# Mutating a nanobody against a NifB/NifX family protein

The target is a NifB/NifX family molybdenum-iron cluster-binding protein from Cetobacterium sp. Its site spans loops, strands and a helix, with hydrophobic side chains lying among charged ones.

Target sequence: MKSLRIACPTNDGIILDSQFYGCKNFKVFVVENNKLVDTYLLTPPVYEHGKMPEFLVAEKINIVISGPIGEATLNFLKQHKVELFYGLEGVMVDLIRLYLIHDLKSIGEPYNHKNYKEYIK

Starting nanobody (VHH) sequence: EVQLVESGGGLVQPGRSLTLSCAASGFTINGNSFGWYRQAPGKQRELVAAIDIFSTFYADSVKGRFTISRDNAKNSIYLQMNSLRPEDTALYYCARFVQVSATGYKIYWGQGTQVTVSS

The predicted pose of the binder on its target:
Amino acid sequence: MKSLRIACPTNDGIILDSQFYGCKNFKVFVVENNKLVDTYLLTPPVYEHGKMPEFLVAEKINIVISGPIGEATLNFLKQHKVELFYGLEGVMVDLIRLYLIHDLKSIGEPYNHKNYKEYIK
Amino acid sequence: EVQLVESGGGLVQPGRSLTLSCAASGFTINGNSFGWYRQAPGKQRELVAAIDIFSTFYADSVKGRFTISRDNAKNSIYLQMNSLRPEDTALYYCARFVQVSATGYKIYWGQGTQVTVSS
């Protein structure tokens, strides 16, 4: 039996934040037997370019659902076996429900060092 | 017809309490996500509190004073507002959040109920 922890960036506890690095919290959804069974909040480090992906790995997150994401973050999470769904927006609980029925897919492309300013505030 | 109808607003003195109600009709609130927002004159609408199936969330300005809750049997969402301050004066809206696609959501608003905190 598999217990999954799915992290979503948020500022209001309901809506997915478009700012992966600038979010107030990550809301973690705990899934067991393909059912949502619990949630909790993580407060990420306040100051740290590059530290957010390491933080999520250290917190044993299995899956990340986010808005726009950088190529470096995507690659780091892949290396650590963290599945990433990016380019999304909406109500976090409902995005989790889409994941559970295998109907969630990443949208668009990761940003890079040439265009990151269009996405990071 | 799907509706959210707020009630319970009024004029109160600082330090007093009010309970706002949001009655939902045309759908059941079970499994849905809701928020209470407020808008003071000349300001943008801001989230005050939110609730989903497992958890609640509060703006820092109201944490410890306001409590959001739901009653599935009455198909209603509530906002208990304690220790009211003049800066809490605003039009308060109930909102329902609905995911409409993998990349889109909508917010459905009630009409609002006025809360005025004044001596």

Every structure and outcome here is computed rather than measured. Residues are numbered sequentially along each chain, without an antibody scheme. All mutations are in the binder, and each variant is made from and compared with the baseline, the best design so far.

## Variant 1

What does Ser33Gly in CDR1 do?

Prediction: The variant ranks lower and is dropped. Serine rests against target Ile14, while glycine has no lasting contact. Losing that support, or loosening the backbone, may be the cause.

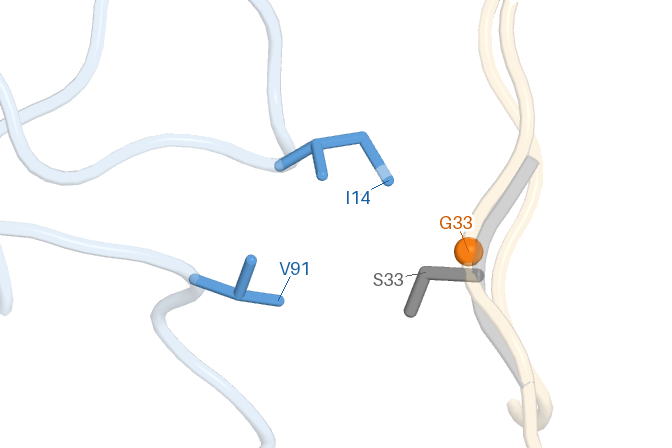
Ser33Gly near target Ile14 and Val91, with the old side chain gray, the new orange and the target blue. In every panel, a dashed line is a polar contact in that particular model; the text counts only contacts that most of the models share.

## Variant 2

How does Gln99Ile/Tyr105Gln in CDR3 fare?

Prediction: It ranks far lower, so the baseline stays. Binder Gln99 hydrogen-bonds to the backbone of target Glu89 and Val91, which an isoleucine side chain cannot do. Binder Tyr105 covers target Ile15, Gly90 and Val91. The variant cannot be placed reliably on the target, and neither mutation can be blamed alone.

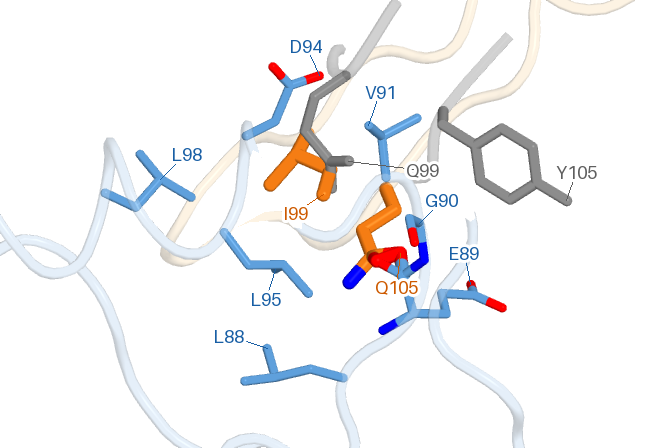
Gln99Ile/Tyr105Gln with target Glu89, Gly90, Val91 and Asp94.

## Variant 3

What follows from Ala50Tyr/Tyr105Val, in CDR2 and CDR3?

Prediction: Predicted affinity decreases sharply, and both are discarded. No dependable binding arrangement emerges. Tyrosine may crowd target Ile14 where alanine fits, while valine may be too short to cover target Ile15, Gly90 and Val91.

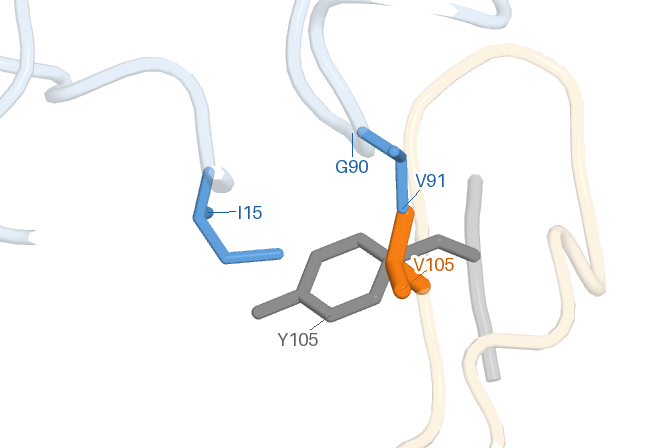
Tyr105Val with target Ile15, Gly90 and Val91.

## Variant 4

Does Phe57His in CDR2 change the ranking?

Prediction: It is predicted to be harmless, and the baseline stands. Histidine keeps phenylalanine's contacts with target Asp12 and Gly13 but loses Asn11. This polar loop seems to accept either ring.

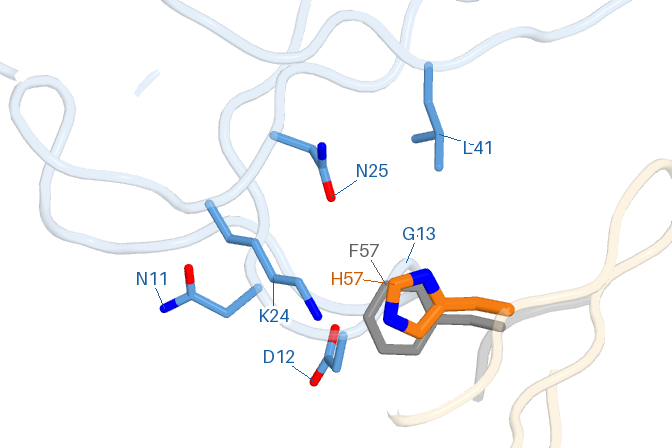
Phe57His beside target Asn11, Asp12 and Gly13.

## Variant 5

What happens with Ser33Leu in CDR1?

Prediction: It ranks lower and is not kept. Leucine retains target Ile14 and adds Val91, but contacts elsewhere with target Asn11, Thr39 and Asp94 are lost. Since glycine also ranks lower, serine's small size and hydroxyl may together suit this spot.

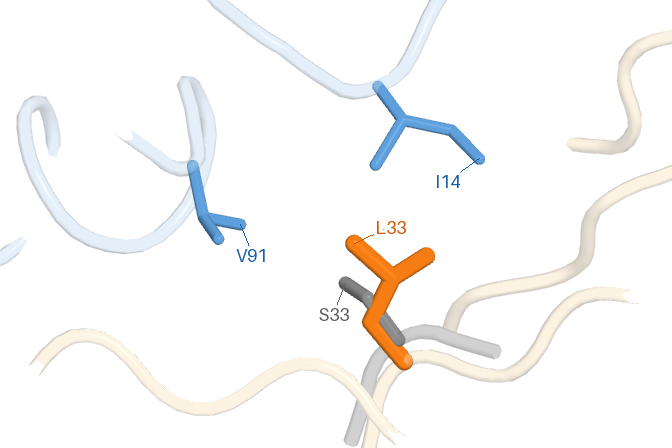
Ser33Leu with target Ile14 and Val91.

## Variant 6

How does Phe57Asp/Phe97His, in CDR2 and CDR3, compare?

Prediction: The pair is predicted to be harmful and is dropped. Aspartate touches only Gly13 of the target loop and may be repelled by its Asp12. Histidine still meets target Ile14 and Ile15, losing Val91, but puts a polar ring on a hydrophobic patch. Either could be responsible.

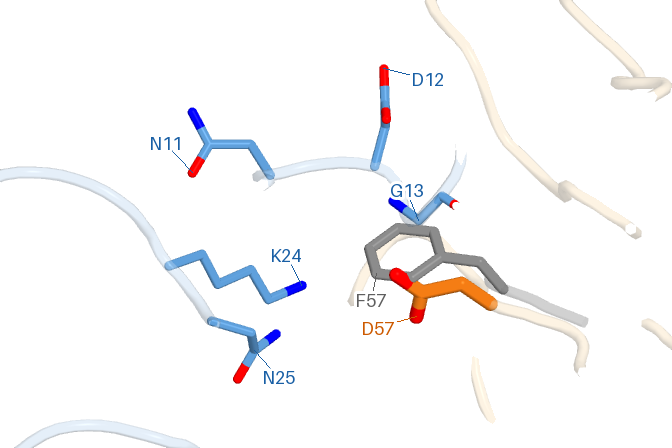
Phe57Asp near target Asn11, Asp12 and Gly13.

## Variant 7

What is the effect of Phe54Ile in CDR2?

Prediction: Predicted affinity increases, and this becomes the baseline. Isoleucine lies along target Leu36, Val37 and Asp38, giving up phenylalanine's contact with Thr39. A smaller aliphatic group may fit this strand more easily, though the contacts alone do not explain the gain.

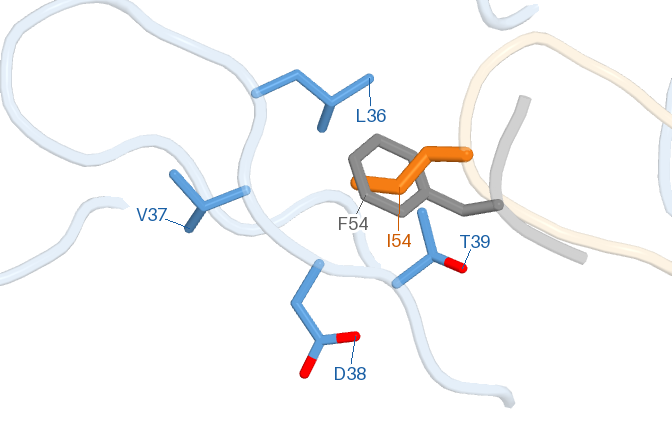
Phe54Ile along target Leu36, Val37, Asp38 and Thr39.

## Variant 8

Where does Ile53Trp/Gln99Ser, in CDR2 and CDR3, rank?

Prediction: It ranks about level, so neither is adopted. Binder position 53 shifts from target Val93 to Leu36. Serine replaces glutamine's hydrogen bonds to the target backbone with one to target Asp94, which may compensate, although the two mutations could also offset each other.

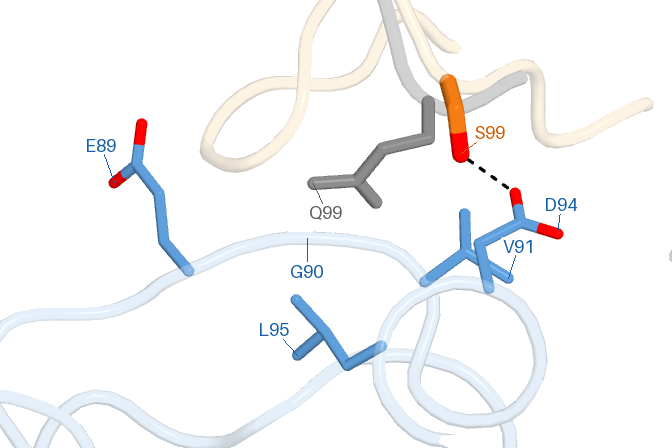
Gln99Ser with target Glu89, Val91 and Asp94.

## Variant 9

Does Ile54Leu in CDR2 make a difference?

Prediction: Predicted affinity is essentially unchanged, and Ile54 stays. Leucine touches the same target strand and also reaches its Thr39. The two equally sized aliphatic side chains appear interchangeable here.

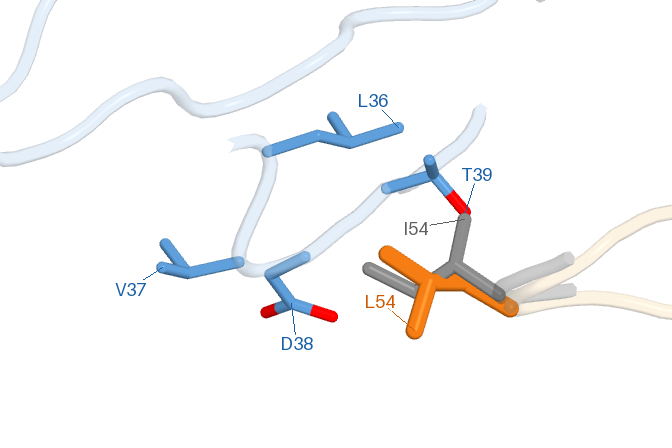
Ile54Leu along target Leu36, Val37, Asp38 and Thr39.

## Variant 10

What does Tyr105Arg in CDR3 do?

Prediction: It is predicted to be very harmful and is discarded. Arginine touches target Ile15 and Gly90 just as tyrosine does, and binder Ile54 loses target Val37, which hardly explains so large a drop. A flat aromatic ring probably suits this nonpolar surface better than a flexible, charged chain.

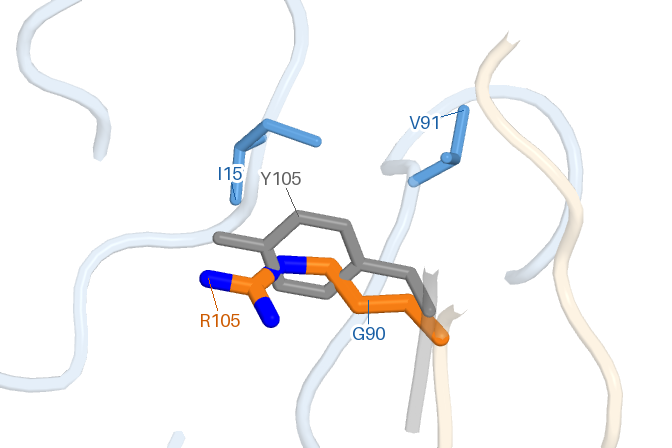
Tyr105Arg with target Ile15, Gly90 and Val91.

## Variant 11

How does Phe57Leu/Phe97Ala, in CDR2 and CDR3, fare?

Prediction: It ranks far lower, leaving the baseline in place. Leucine trades target Asp12 and Gly13 for Leu41. Alanine only grazes target Ile14 and Ile15, which phenylalanine covers. A gap over that hydrophobic pair is a plausible cause, but the mutations are not separated.

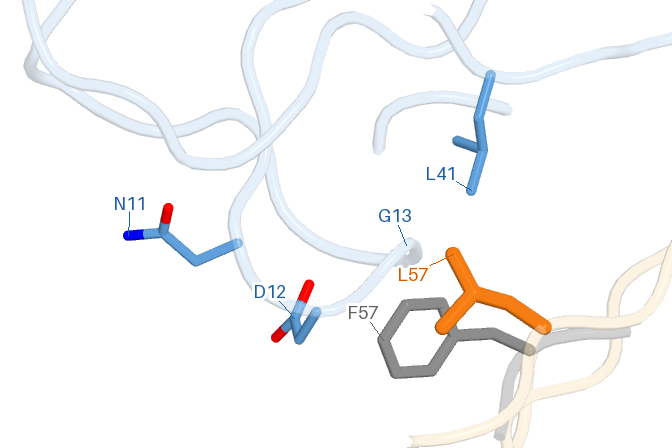
Phe57Leu with target Asp12, Gly13 and Leu41.

## Variant 12

What comes of Gly31Arg/Thr103Ile, in CDR1 and CDR3?

Prediction: The pair is predicted to be harmless but is not carried forward. Binder position 31 keeps its backbone hydrogen bond to target Arg97, now with two positive charges close together. Isoleucine keeps target Ile107 and adds Leu88. Repulsion and extra packing may cancel, or both may be minor.

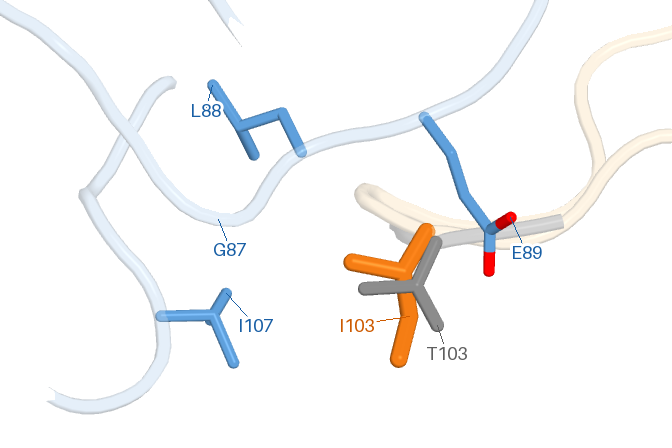
Thr103Ile with target Leu88, Glu89 and Ile107.

## Variant 13

How does Ala102Lys in CDR3 compare?

Prediction: The ranking holds about steady, and the baseline stays. Alanine scarcely reaches the target, whereas lysine lies against target Leu98 and forms a salt bridge with target Asp103. The cost of desolvating and ordering lysine may consume the benefit.

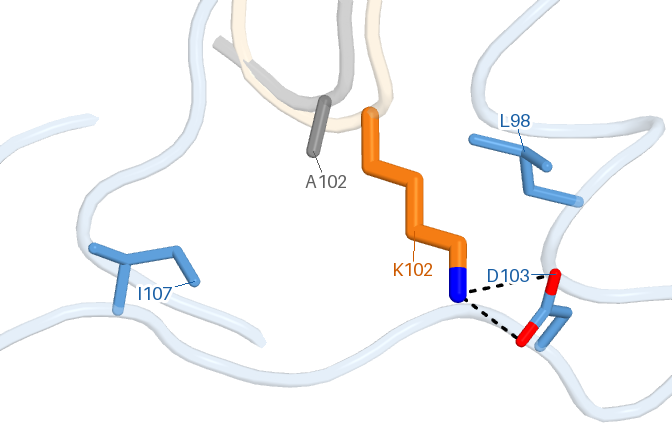
Ala102Lys with target Leu98, Asp103 and Ile107.

## Variant 14

What is the effect of Gly31Ala/Phe57Val, in CDR1 and CDR2?

Prediction: Predicted affinity stays about the same, and neither is kept. The hydrogen bond to target Arg97 survives, as it uses the binder's backbone. Valine keeps target Gly13 and loses Asp12, at no evident cost in this pairing.

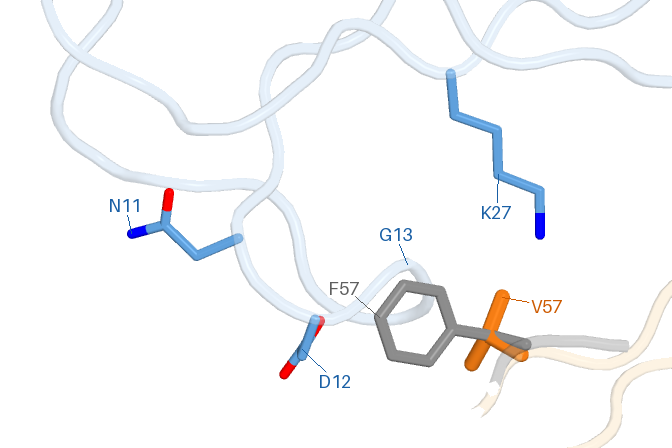
Phe57Val near target Asn11, Asp12 and Gly13.

## Variant 15

Where does Ser55Val/Tyr105Leu, in CDR2 and CDR3, rank?

Prediction: It ranks far lower and is dropped. The modelled complex is too uncertain to assign new contacts. Valine lacks the hydroxyl that bonds to target Lys27, and leucine lacks the ring that covers target Ile15 and Gly90. Either loss could contribute.

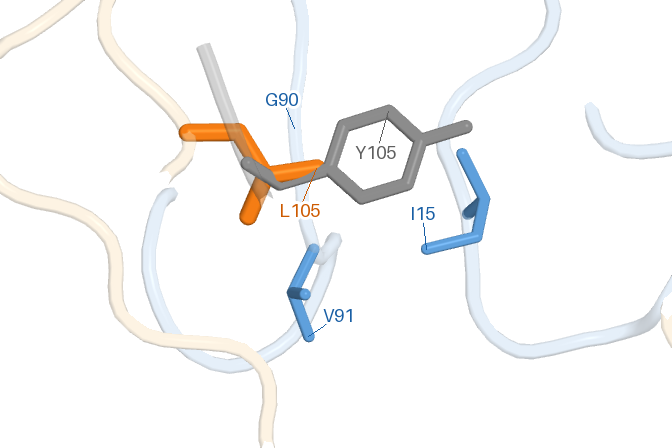
Tyr105Leu with target Ile15, Gly90 and Val91.

## Variant 16

What happens with Ile53Ala/Phe57Trp in CDR2?

Prediction: The variant ranks higher, and both mutations join the baseline. Alanine gives up target Val93 and only brushes Arg97. Tryptophan sits on target Asp12 and Gly13 like phenylalanine, perhaps covering them more fully. This comparison alone cannot divide the credit.

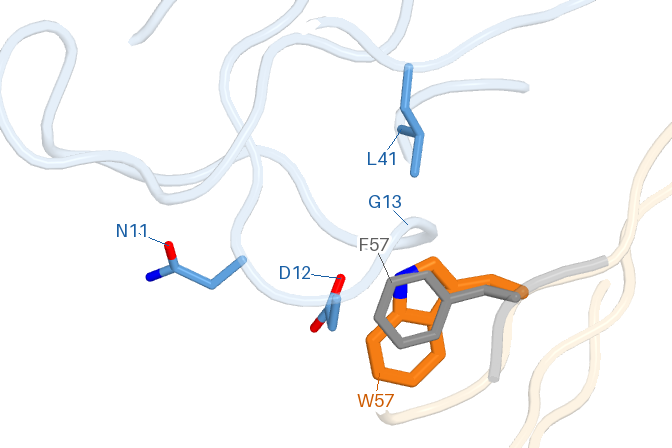
Phe57Trp with target Asn11, Asp12, Gly13 and Leu41.

## Variant 17

What does the CDR2 reversion Trp57Phe do?

Prediction: Predicted affinity decreases, so Trp57 stays. Phenylalanine keeps target Asp12 and Gly13 and even adds Leu41. With binder Ala53 held constant, this isolates a preference for tryptophan, possibly for its broader ring or its hydrogen-bond donor.

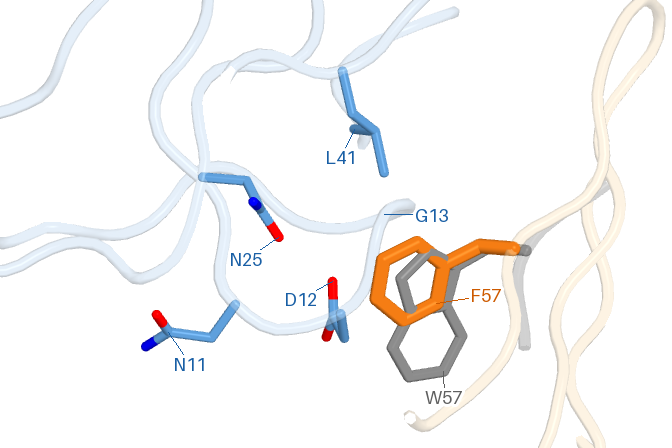
Trp57Phe with target Asp12, Gly13 and Leu41.

## Variant 18

How does Val100Leu/Ala102Leu in CDR3 fare?

Prediction: The pair is predicted to be helpful and enters the baseline. Binder position 100 has no persistent target contact before or after. Where alanine only skims the surface, binder Leu102 nestles against target Leu88, Lys105 and Ile107, and its backbone hydrogen-bonds to that of target Glu89. This makes Leu102 the likelier contributor, though it is not tested alone.

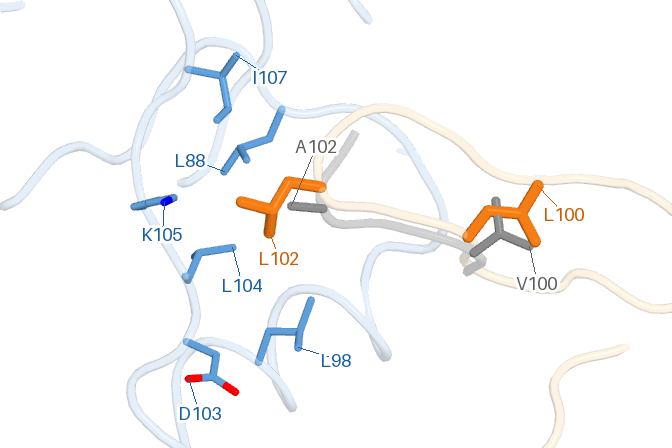
Val100Leu/Ala102Leu with target Leu88, Lys105 and Ile107.

## What the target wants from a binder

The best design is variant 18, carrying Ile53Ala/Phe54Ile/Phe57Trp/Val100Leu/Ala102Leu. It ranks far higher than the start, and its interface is predicted with confidence.

Final sequence: EVQLVESGGGLVQPGRSLTLSCAASGFTINGNSFGWYRQAPGKQRELVAAIDAISTWYADSVKGRFTISRDNAKNSIYLQMNSLRPEDTALYYCARFVQLSLTGYKIYWGQGTQVTVSS

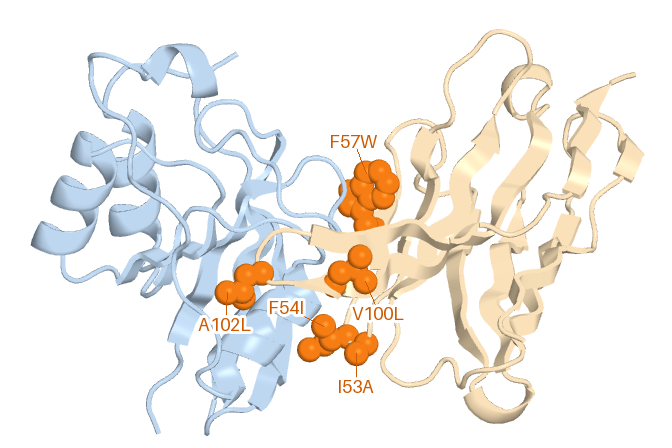
The final complex, with the target pale blue, the binder pale orange and side chains that differ from the start as orange spheres.

The predictions favor aromatic cover for the patch formed by target Ile14, Ile15 and Gly90. Binder Tyr105 has the strongest support: every variant replacing it ranks far lower, though only arginine is tested alone. Binder Phe97 also appears important, on the evidence of paired mutations. Beside target Ile14, binder Ser33 is preferred to glycine or leucine.

Around this patch, the predictions favor a medium aliphatic side chain at binder position 54 and tryptophan at 57, which in the final model also hydrogen-bonds to the backbone of target Asp12. Leucine at binder position 102, introduced together with Leu100, extends the packing to target Leu88 and Ile107.

Polar contacts complete the modelled interface. Binder Asp52 and Ser55 engage target Lys27, binder Asp60 pairs with target Lys24, and binder Gln99 bonds to the backbone of target Glu89 and Val91. None of these binder positions is tested by a single mutation.

The predictions argue against putting charge on the hydrophobic patch or shrinking the rings that cover it. They also caution against pursuing contacts for their own sake, since an added salt bridge leaves the ranking level and a side chain touching more target residues can rank lower.